# Designing a minibinder against an actinomycete DUF4913 protein

The target is a DUF4913 domain-containing protein from Actinomycetes, or possibly one domain of it.

Target sequence: MDSPALNTEEYDAVQAAVTAVAPTWAGGQRVTLNALFDRWKGITGEVEEGYSWCAPELSNDIWCRGVLAKIWPMLPARVQEIRRPELDGIDERYRRATIPWPGHAEDDAEWWIWRVPRRLEVEASEQRGEGWPPGWEMMPFPRPDSVEVIS

Starting minibinder: RRRFRIPRDALIYAIDIFGSLIDDETLGEKADEAKEAYEDDEEDEEAYEEAVEVAAELMKEVYEKSKQ

Predicted structure:
């Protein structure tokens, strides 16, 4: 089912908000609200299936969610109403696919920063059994039992 | 994917994000210097290793402060 169409004024306001916070991707293409949602949905799906990058890369991958949070109050009210169910749905998936850093509150303002994927995917040759897999050694707490390393 | 070597942009972003969350001037200056050295020559292995070390120090400091 397609989302309701935005009028020109709404479309322009959305793009102005996005451009003010995050004008372009690394390749120079303009960032759009839909692209931010697609990226958040995509990384959430990857985390659900088993995240295969290093810890610093996860911080980089979820940058799109930070942009969404920063632009949200700048969006026209109708755009917020239209898009909130989708945002909440992806957020719920991400929360289920991750656990909080030990000792962090689940309702922190930038809650997604403080999450660890439940499933970390590694190459079979990198399977070590215990502790953090390669790329996660900088984590400041031991790997929780609920964080699974898969291959 | 580069599981053993952290991508440039990811390492720089991690230092920036976690550096913004601390209030320790000495560690902050150390992290800024390590980041700048790495940005100046990403092929310098000593600069890379120092950047990784400060990222880990930042994450540890942020984590320890968050428990209080």
């Amino acid at each position: 089912m397609d989302s309701p169409a935005l009028n020109t004024e709404e479309y322009d306001a959305v793009q102005a908000a996005v451009t003010a916070v995050a004008p372009t991707w690394a390749g120079g293409q303009r960032v759009t609200l839909n692209a931010l949602f697609d990226r958040w949905k995509g990384i959430t799906g990857e985390v659900e299936e088993g995240y295969s990058w290093c810890a610093p890369e996860l911080s980089n991958d979820i940058w799109c969610r930070g942009v969404l949070a920063k632009i949200w109050p700048m969006l026209p009210a109708r755009v917020q109403e239209i898009r909130r169910p989708e945002l909440d749905g992806i957020d719920e998936r991400y929360r289920r696919a991750t656990i909080p850093w030990p000792g962090h509150a689940e309702d922190d303002a930038e809650w997604w920063i403080w999450r660890v994927p439940r499933r970390l995917e590694v190459e079979a040759s990198e399977q070590r059994g215990e502790g953090w897999p390669p790329g996660w050694e900088m984590m400041p707490f031991p790997r929780p039992d609920s964080v699974e390393v898969i291959s | 994917r580069r599981r053993f070597r952290i991508p440039r942009d990811a390492l720089i972003y991690a230092i920036d994000i976690f550096g913004s969350l601390i209030d320790d001037e000495t560690l902050g200056e150390k992290a800024d210097e390590a980041k700048e050295a790495y940005e100046d020559d990403e092929e310098d292995e000593e600069a890379y290793e120092e950047a990784v070390e400060v990222a880990a120090e930042l994450m540890k400091e942020v984590y320890e402060k968050s428990k209080q």

The structures here are computed rather than measured, so every effect on binding is a prediction.

## Design 1: Ala10Lys

Ala10, in the binder's first helix, rests against the target's Pro56 and Glu57. Replacing it with lysine is predicted to weaken binding, and the starting sequence remains the working design. The variant cannot be placed reliably on the target. Lysine might seem a good partner for Glu57, but a spot that suits a methyl group probably lacks room for it.

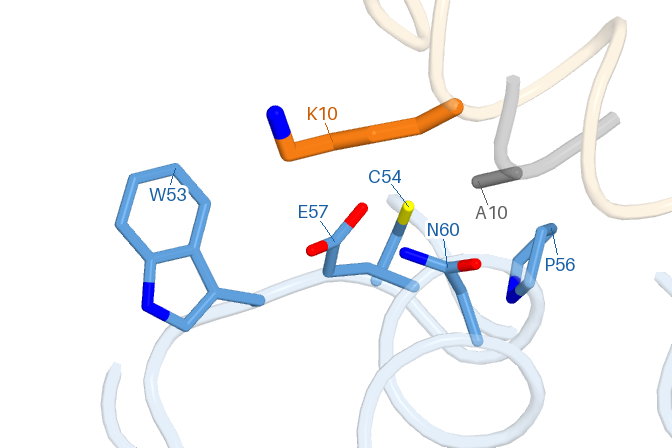
Ala10Lys near the target's Pro56, Glu57 and Asn60, with the old side chain in gray, the new one in orange and target residues in blue. Only one of the repeated predictions is pictured each time, with dashes for its possible hydrogen bonds; the text follows the consensus of the predictions, so the two can differ.

## Design 2: Phe18Ser + Tyr63His

The binder's Phe18 touches the target's Trp101. Tyr63, in the third helix, meets the target's Trp101, Pro140 and Phe141 and hydrogen-bonds to the backbone of Pro102. Predicted binding weakens, so both mutations are dropped. The pose becomes uncertain. Each swap removes hydrophobic surface beside the same tryptophan, though their separate costs are unknown.

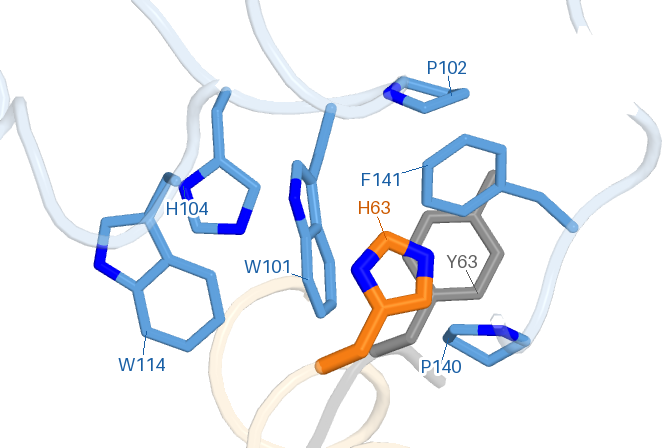
Tyr63His among the target's Trp101, Pro102, Pro140 and Phe141.

## Design 3: Arg3Phe

Arg3, in the binder's N-terminal loop, only grazes the target's Ser52 and Glu123. Phenylalanine leaves predicted binding about the same and is not adopted. The ring finds no lasting partner, and the arginine apparently had little to lose.

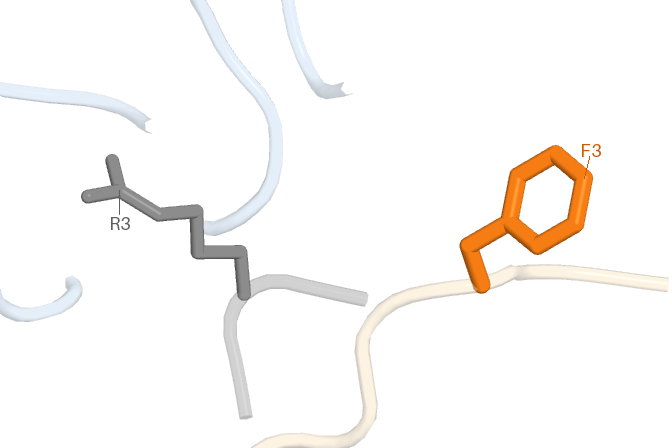
Arg3Phe, with the old binder laid onto the new pose and no target residue near enough to draw.

## Design 4: Phe4Val

The binder's next loop residue, Phe4, lies against the target's Glu126 and Pro134. With valine, predicted binding is essentially unchanged, and Phe4 stays. Valine keeps the Pro134 contact but loses Glu126, suggesting that the ring's extra reach matters little.

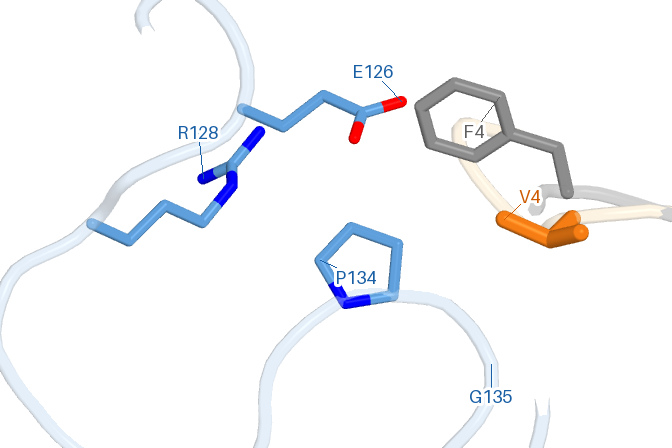
Phe4Val beside the target's Glu126 and Pro134.

## Design 5: Arg1Trp + Lys60Trp

Arg1 has no consistent contact with the target, while Lys60, in the binder's third helix, brushes the target's Pro140. The two tryptophans are predicted to weaken binding and are discarded. No dependable pose emerges. Added bulk near Pro140 could be responsible, but the original contacts are too sparse to explain the result.

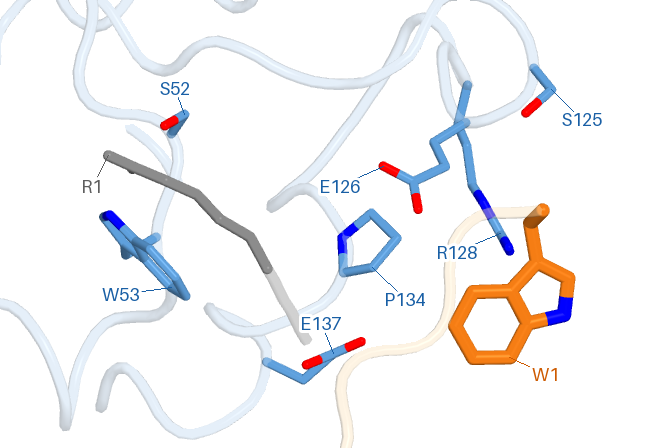
Arg1Trp, with the variant laid onto the earlier design's pose, near the target's Trp53, Glu126 and Pro134.

## Design 6: Phe4Tyr

This mutation adds a hydroxyl to the binder ring that touches the target's Glu126 and Pro134. Predicted binding holds roughly level, and the working design stands. Tyrosine contacts the target's Cys54, Pro134 and Gly135, apparently trading one modest set of contacts for another.

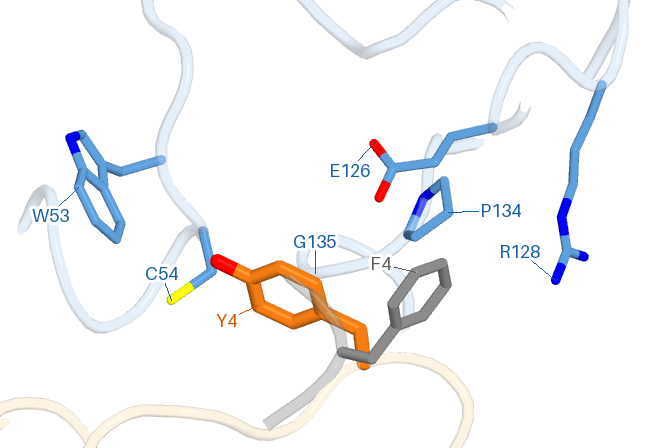
Phe4Tyr with the target's Cys54, Glu126, Pro134 and Gly135.

## Design 7: Arg3Asn

The binder's Arg3, with its faint contacts to the target's Ser52 and Glu123, now becomes small and neutral. This makes no real difference to predicted binding and is set aside. Like phenylalanine, asparagine settles on no target residue, so the positive charge here seems dispensable.

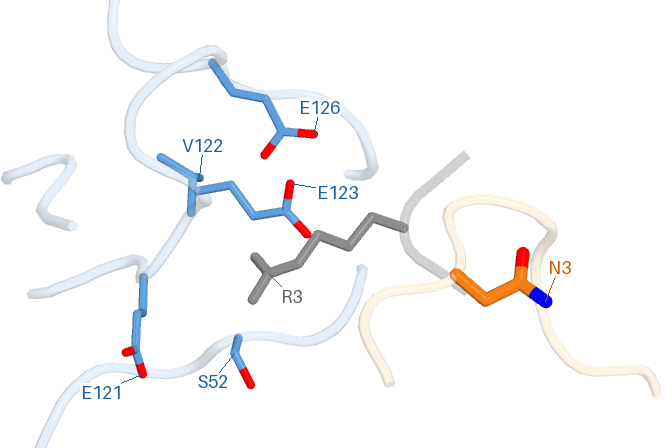
Arg3Asn near the target's Ser52, Glu123 and Glu126.

## Design 8: Arg1Phe

The binder's first residue has no regular partner on the target. Making it phenylalanine leaves predicted binding much as it was, so Arg1 stays. The ring is equally unengaged, and a hydrophobic group presumably helps little without a surface to cover.

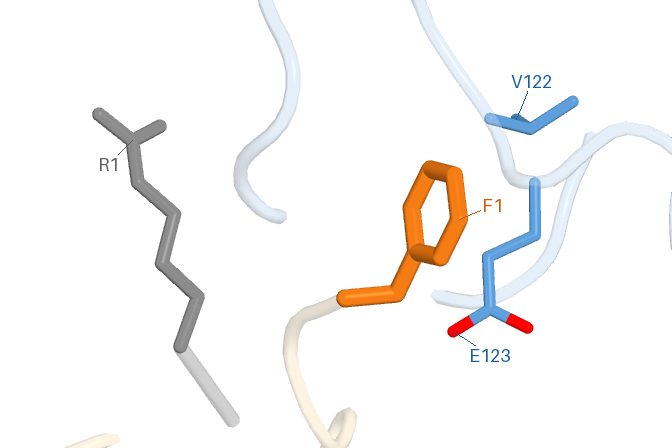
Arg1Phe, with the old binder laid onto the new pose, near the target's Val122 and Glu123.

## Design 9: Ala10Val + Ile12Phe + Ile17Met + Ala56Leu

The binder's Ala10 sits against the target's Pro56 and Glu57, and its Ala56 against the target's Met138. Ile12 and Ile17, both in the first helix, make no persistent target contact. The combination is predicted to weaken binding, and none of it is kept. Its placement on the target is unclear. Enlarging two interface alanines may push the surfaces apart, but no single mutation can be blamed.

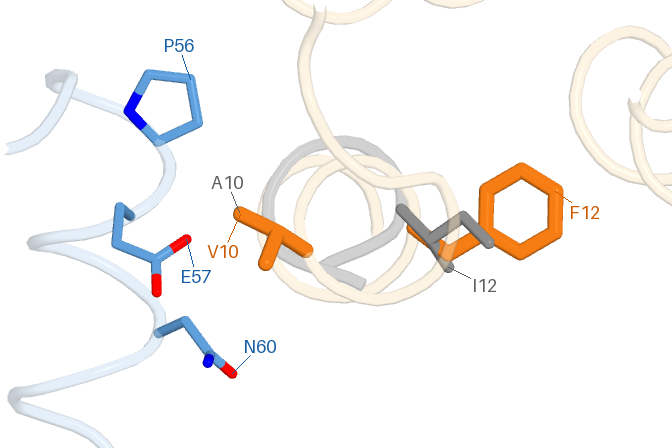
Ala10Val and Ile12Phe, shown with the target's Pro56, Glu57 and Asn60.

## Design 10: Phe18Leu

Phe18, in the binder's first helix, leans on the target's Trp101. Leucine is predicted to weaken binding, so phenylalanine remains. Again there is no trustworthy pose. Since leucine is also hydrophobic, the site probably needs the size or flat face of a ring, which would fit the earlier Phe18Ser result too.

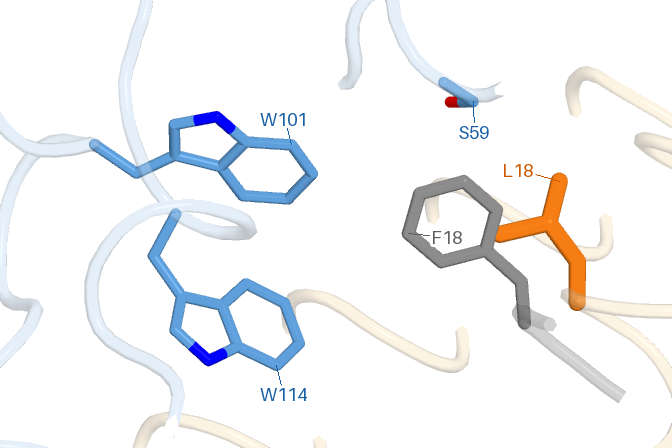
Phe18Leu beside the target's Ser59, Trp101 and Trp114.

## Design 11: Arg2His + Leu21Phe

Arg2, in the binder's loop, has no stable target contact, while Leu21, in its first helix, touches the target's Trp114. The pair is predicted to strengthen binding greatly and becomes the working design.

Phe21 spreads across the target's Glu110, Ile113 and Trp114, and the binder's Phe18 now reaches Trp114 as well. His2 stays unengaged in this model. A larger aromatic cluster around the tryptophan is the likeliest explanation, although neither mutation is tested alone.

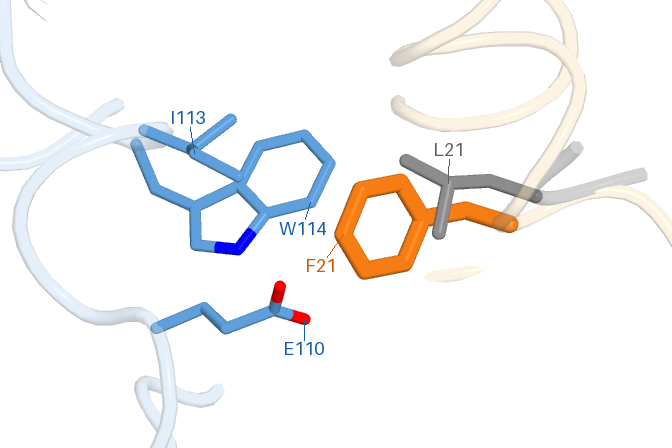
Leu21Phe with the target's Glu110, Ile113 and Trp114.

## Design 12: Phe4Gly

In the new working design, the binder's Phe4 touches the target's Trp53, Cys54 and Gly135. Removing its side chain has no appreciable effect on predicted binding, and the mutation is not carried forward. Glycine holds none of those contacts. Together with the valine and tyrosine results, this suggests that a residue can touch the target yet contribute little.

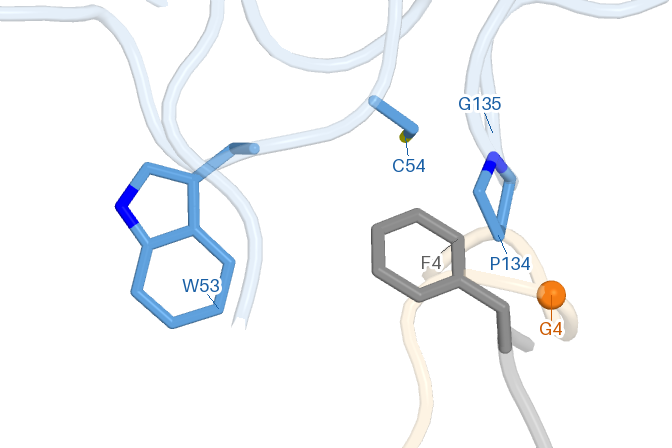
Phe4Gly near the target's Trp53, Cys54, Pro134 and Gly135.

## Design 13: Lys67Leu

Lys67, near the end of the binder's third helix, just skims the target's Gly103. Leucine is predicted to strengthen binding and joins the working design. It makes only light contact with the target's Pro102 and Gly103, while the binder's Phe4 loses touch with Cys54. These shifts hardly explain the gain, though an uncharged side chain may suit this proline-glycine stretch better.

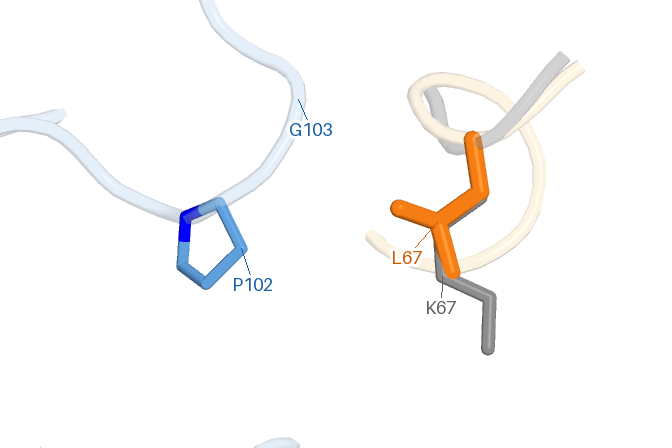
Lys67Leu beside the target's Pro102 and Gly103.

## Design 14: Ile6Met + Phe21Leu

The binder's loop residue Ile6 nestles against the target's Cys54 and Pro56, while Phe21 covers the target's Glu110, Ile113 and Trp114. Predicted binding weakens sharply, and both mutations are rejected. The variant has no well-defined pose. Returning to Leu21 with His2 still present supports the idea that the ring drove the earlier gain, but Met6 may share the blame.

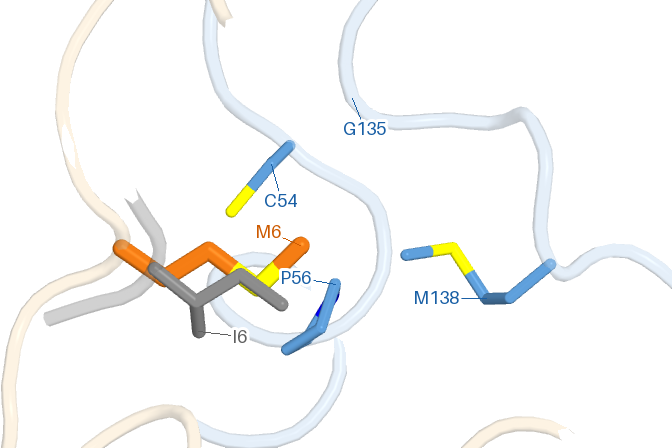
Ile6Met near the target's Cys54, Pro56, Gly135 and Met138.

## Design 15: Tyr63Glu

The binder's Tyr63 lies among the target's Trp101, Pro102, Pro140 and Phe141. Glutamate is predicted to weaken binding severely, so tyrosine stays. The complex can no longer be modeled with confidence. Rings and prolines offer a carboxylate little compensation for leaving water. This site probably needs a large, uncharged aromatic, consistent with the earlier design containing His63.

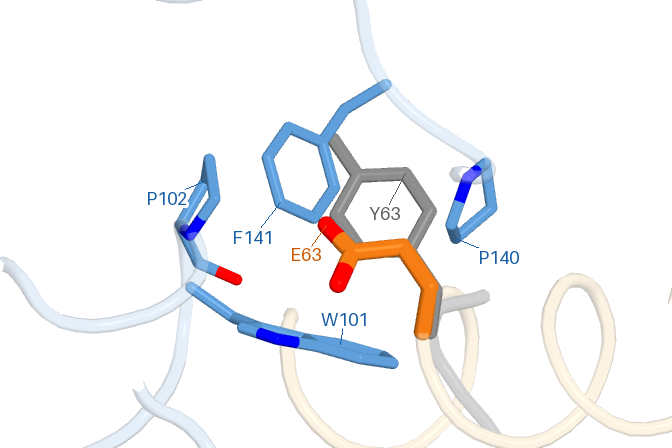
Tyr63Glu, with the variant laid onto the earlier design's pose, among the target's Trp101, Pro102, Pro140 and Phe141.

## Design 16: Ala55Leu

Ala55, in the binder's third helix, makes no sustained contact with the target. Leucine here is predicted to strengthen binding and is carried forward. The longer side chain reaches the target's Pro56, already a partner of the binder's Ile6 and Ala10. It likely fills spare room at the edge of an existing hydrophobic patch.

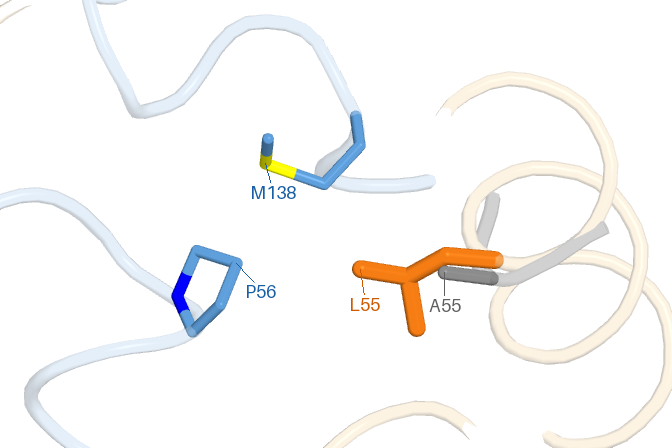
Ala55Leu with the target's Pro56 and Met138.

## Design 17: Arg3Phe + Tyr13Gly + Ala47Leu + Val62Ala

The binder's Arg3 glances off the target's Glu126, and Tyr13, in the first helix, lies across the target's Ser59, Asn60 and Trp63. In the third helix, Ala47 has no regular target contact and Val62 touches the target's Trp114. Together, the four mutations are predicted to strengthen binding, and all enter the working design.

Phe3 and Leu47 find no partner, Ala62 keeps the Trp114 contact, and Gly13 only grazes Asn60. The binder's Ala10 gains a backbone hydrogen bond to the target's Asn60, and Ile17 moves from the target's Ile113 to Ser59 and Asn60. The binder's Ser66 no longer packs against the target's His104.

Removing the tyrosine may let the first helix settle closer. That remains an inference, since only Arg3Phe was tried alone, with no clear effect in an earlier background.

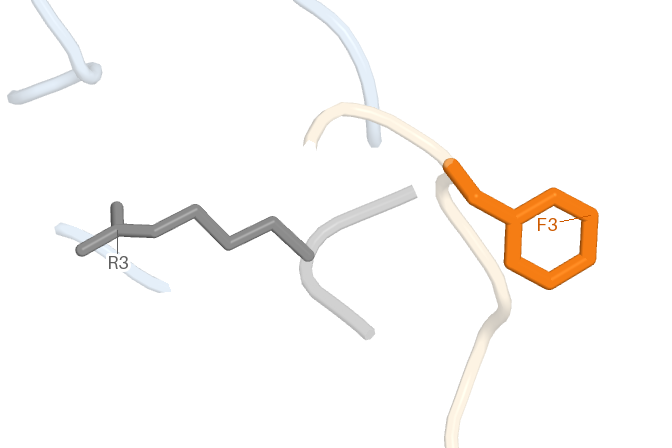
Arg3Phe, with the old binder laid onto the new pose and no target residue within drawing range.

## The final design

Design 17 is the best overall, with a confidently modeled interface and much stronger predicted binding than the start. It carries Arg2His + Arg3Phe + Tyr13Gly + Leu21Phe + Ala47Leu + Ala55Leu + Val62Ala + Lys67Leu.

Final sequence: RHFFRIPRDALIGAIDIFGSFIDDETLGEKADEAKEAYEDDEEDEELYEEAVEVLAELMKEAYEKSLQ

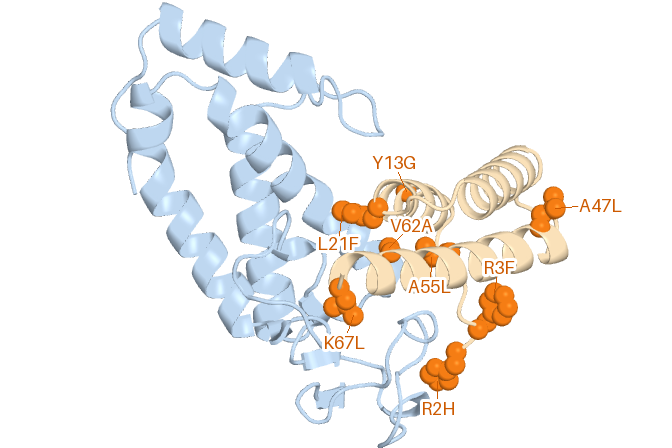
The final complex, with the target in pale blue, the binder in pale orange and side chains that differ from the start as orange spheres.

## What this target wants from a binder

Above all, the predictions favor aromatic rings around the target's Trp101 and Trp114. The binder's Phe18 touches both, Phe21 covers Trp114 and Ile113, and Tyr63 sits among Trp101, Pro140 and Phe141 while hydrogen-bonding to the Pro102 backbone. The binder's Met59 adds hydrophobic contact with the target's Trp101 and Met138 through Pro140, though it is never varied.

Around the target's Pro56, the predictions favor nonpolar side chains sized to the space: a small Ala10, a longer Leu55 and probably Ile6. Leucine is also preferred to lysine at binder position 67. Small residues at 13 and 62 work well, but are supported only as part of a combination.

Binder positions 1, 3 and 4 tolerate varied side chains, with no predicted gain from any single swap. His2 hydrogen-bonds to the target's Ser125 in the final model, but its own contribution is unknown.

The changes to avoid, by these predictions, are shrinking the rings at 18, 21 or 63, putting a charge at 10 or 63, and probably adding bulk where an alanine already meets the target.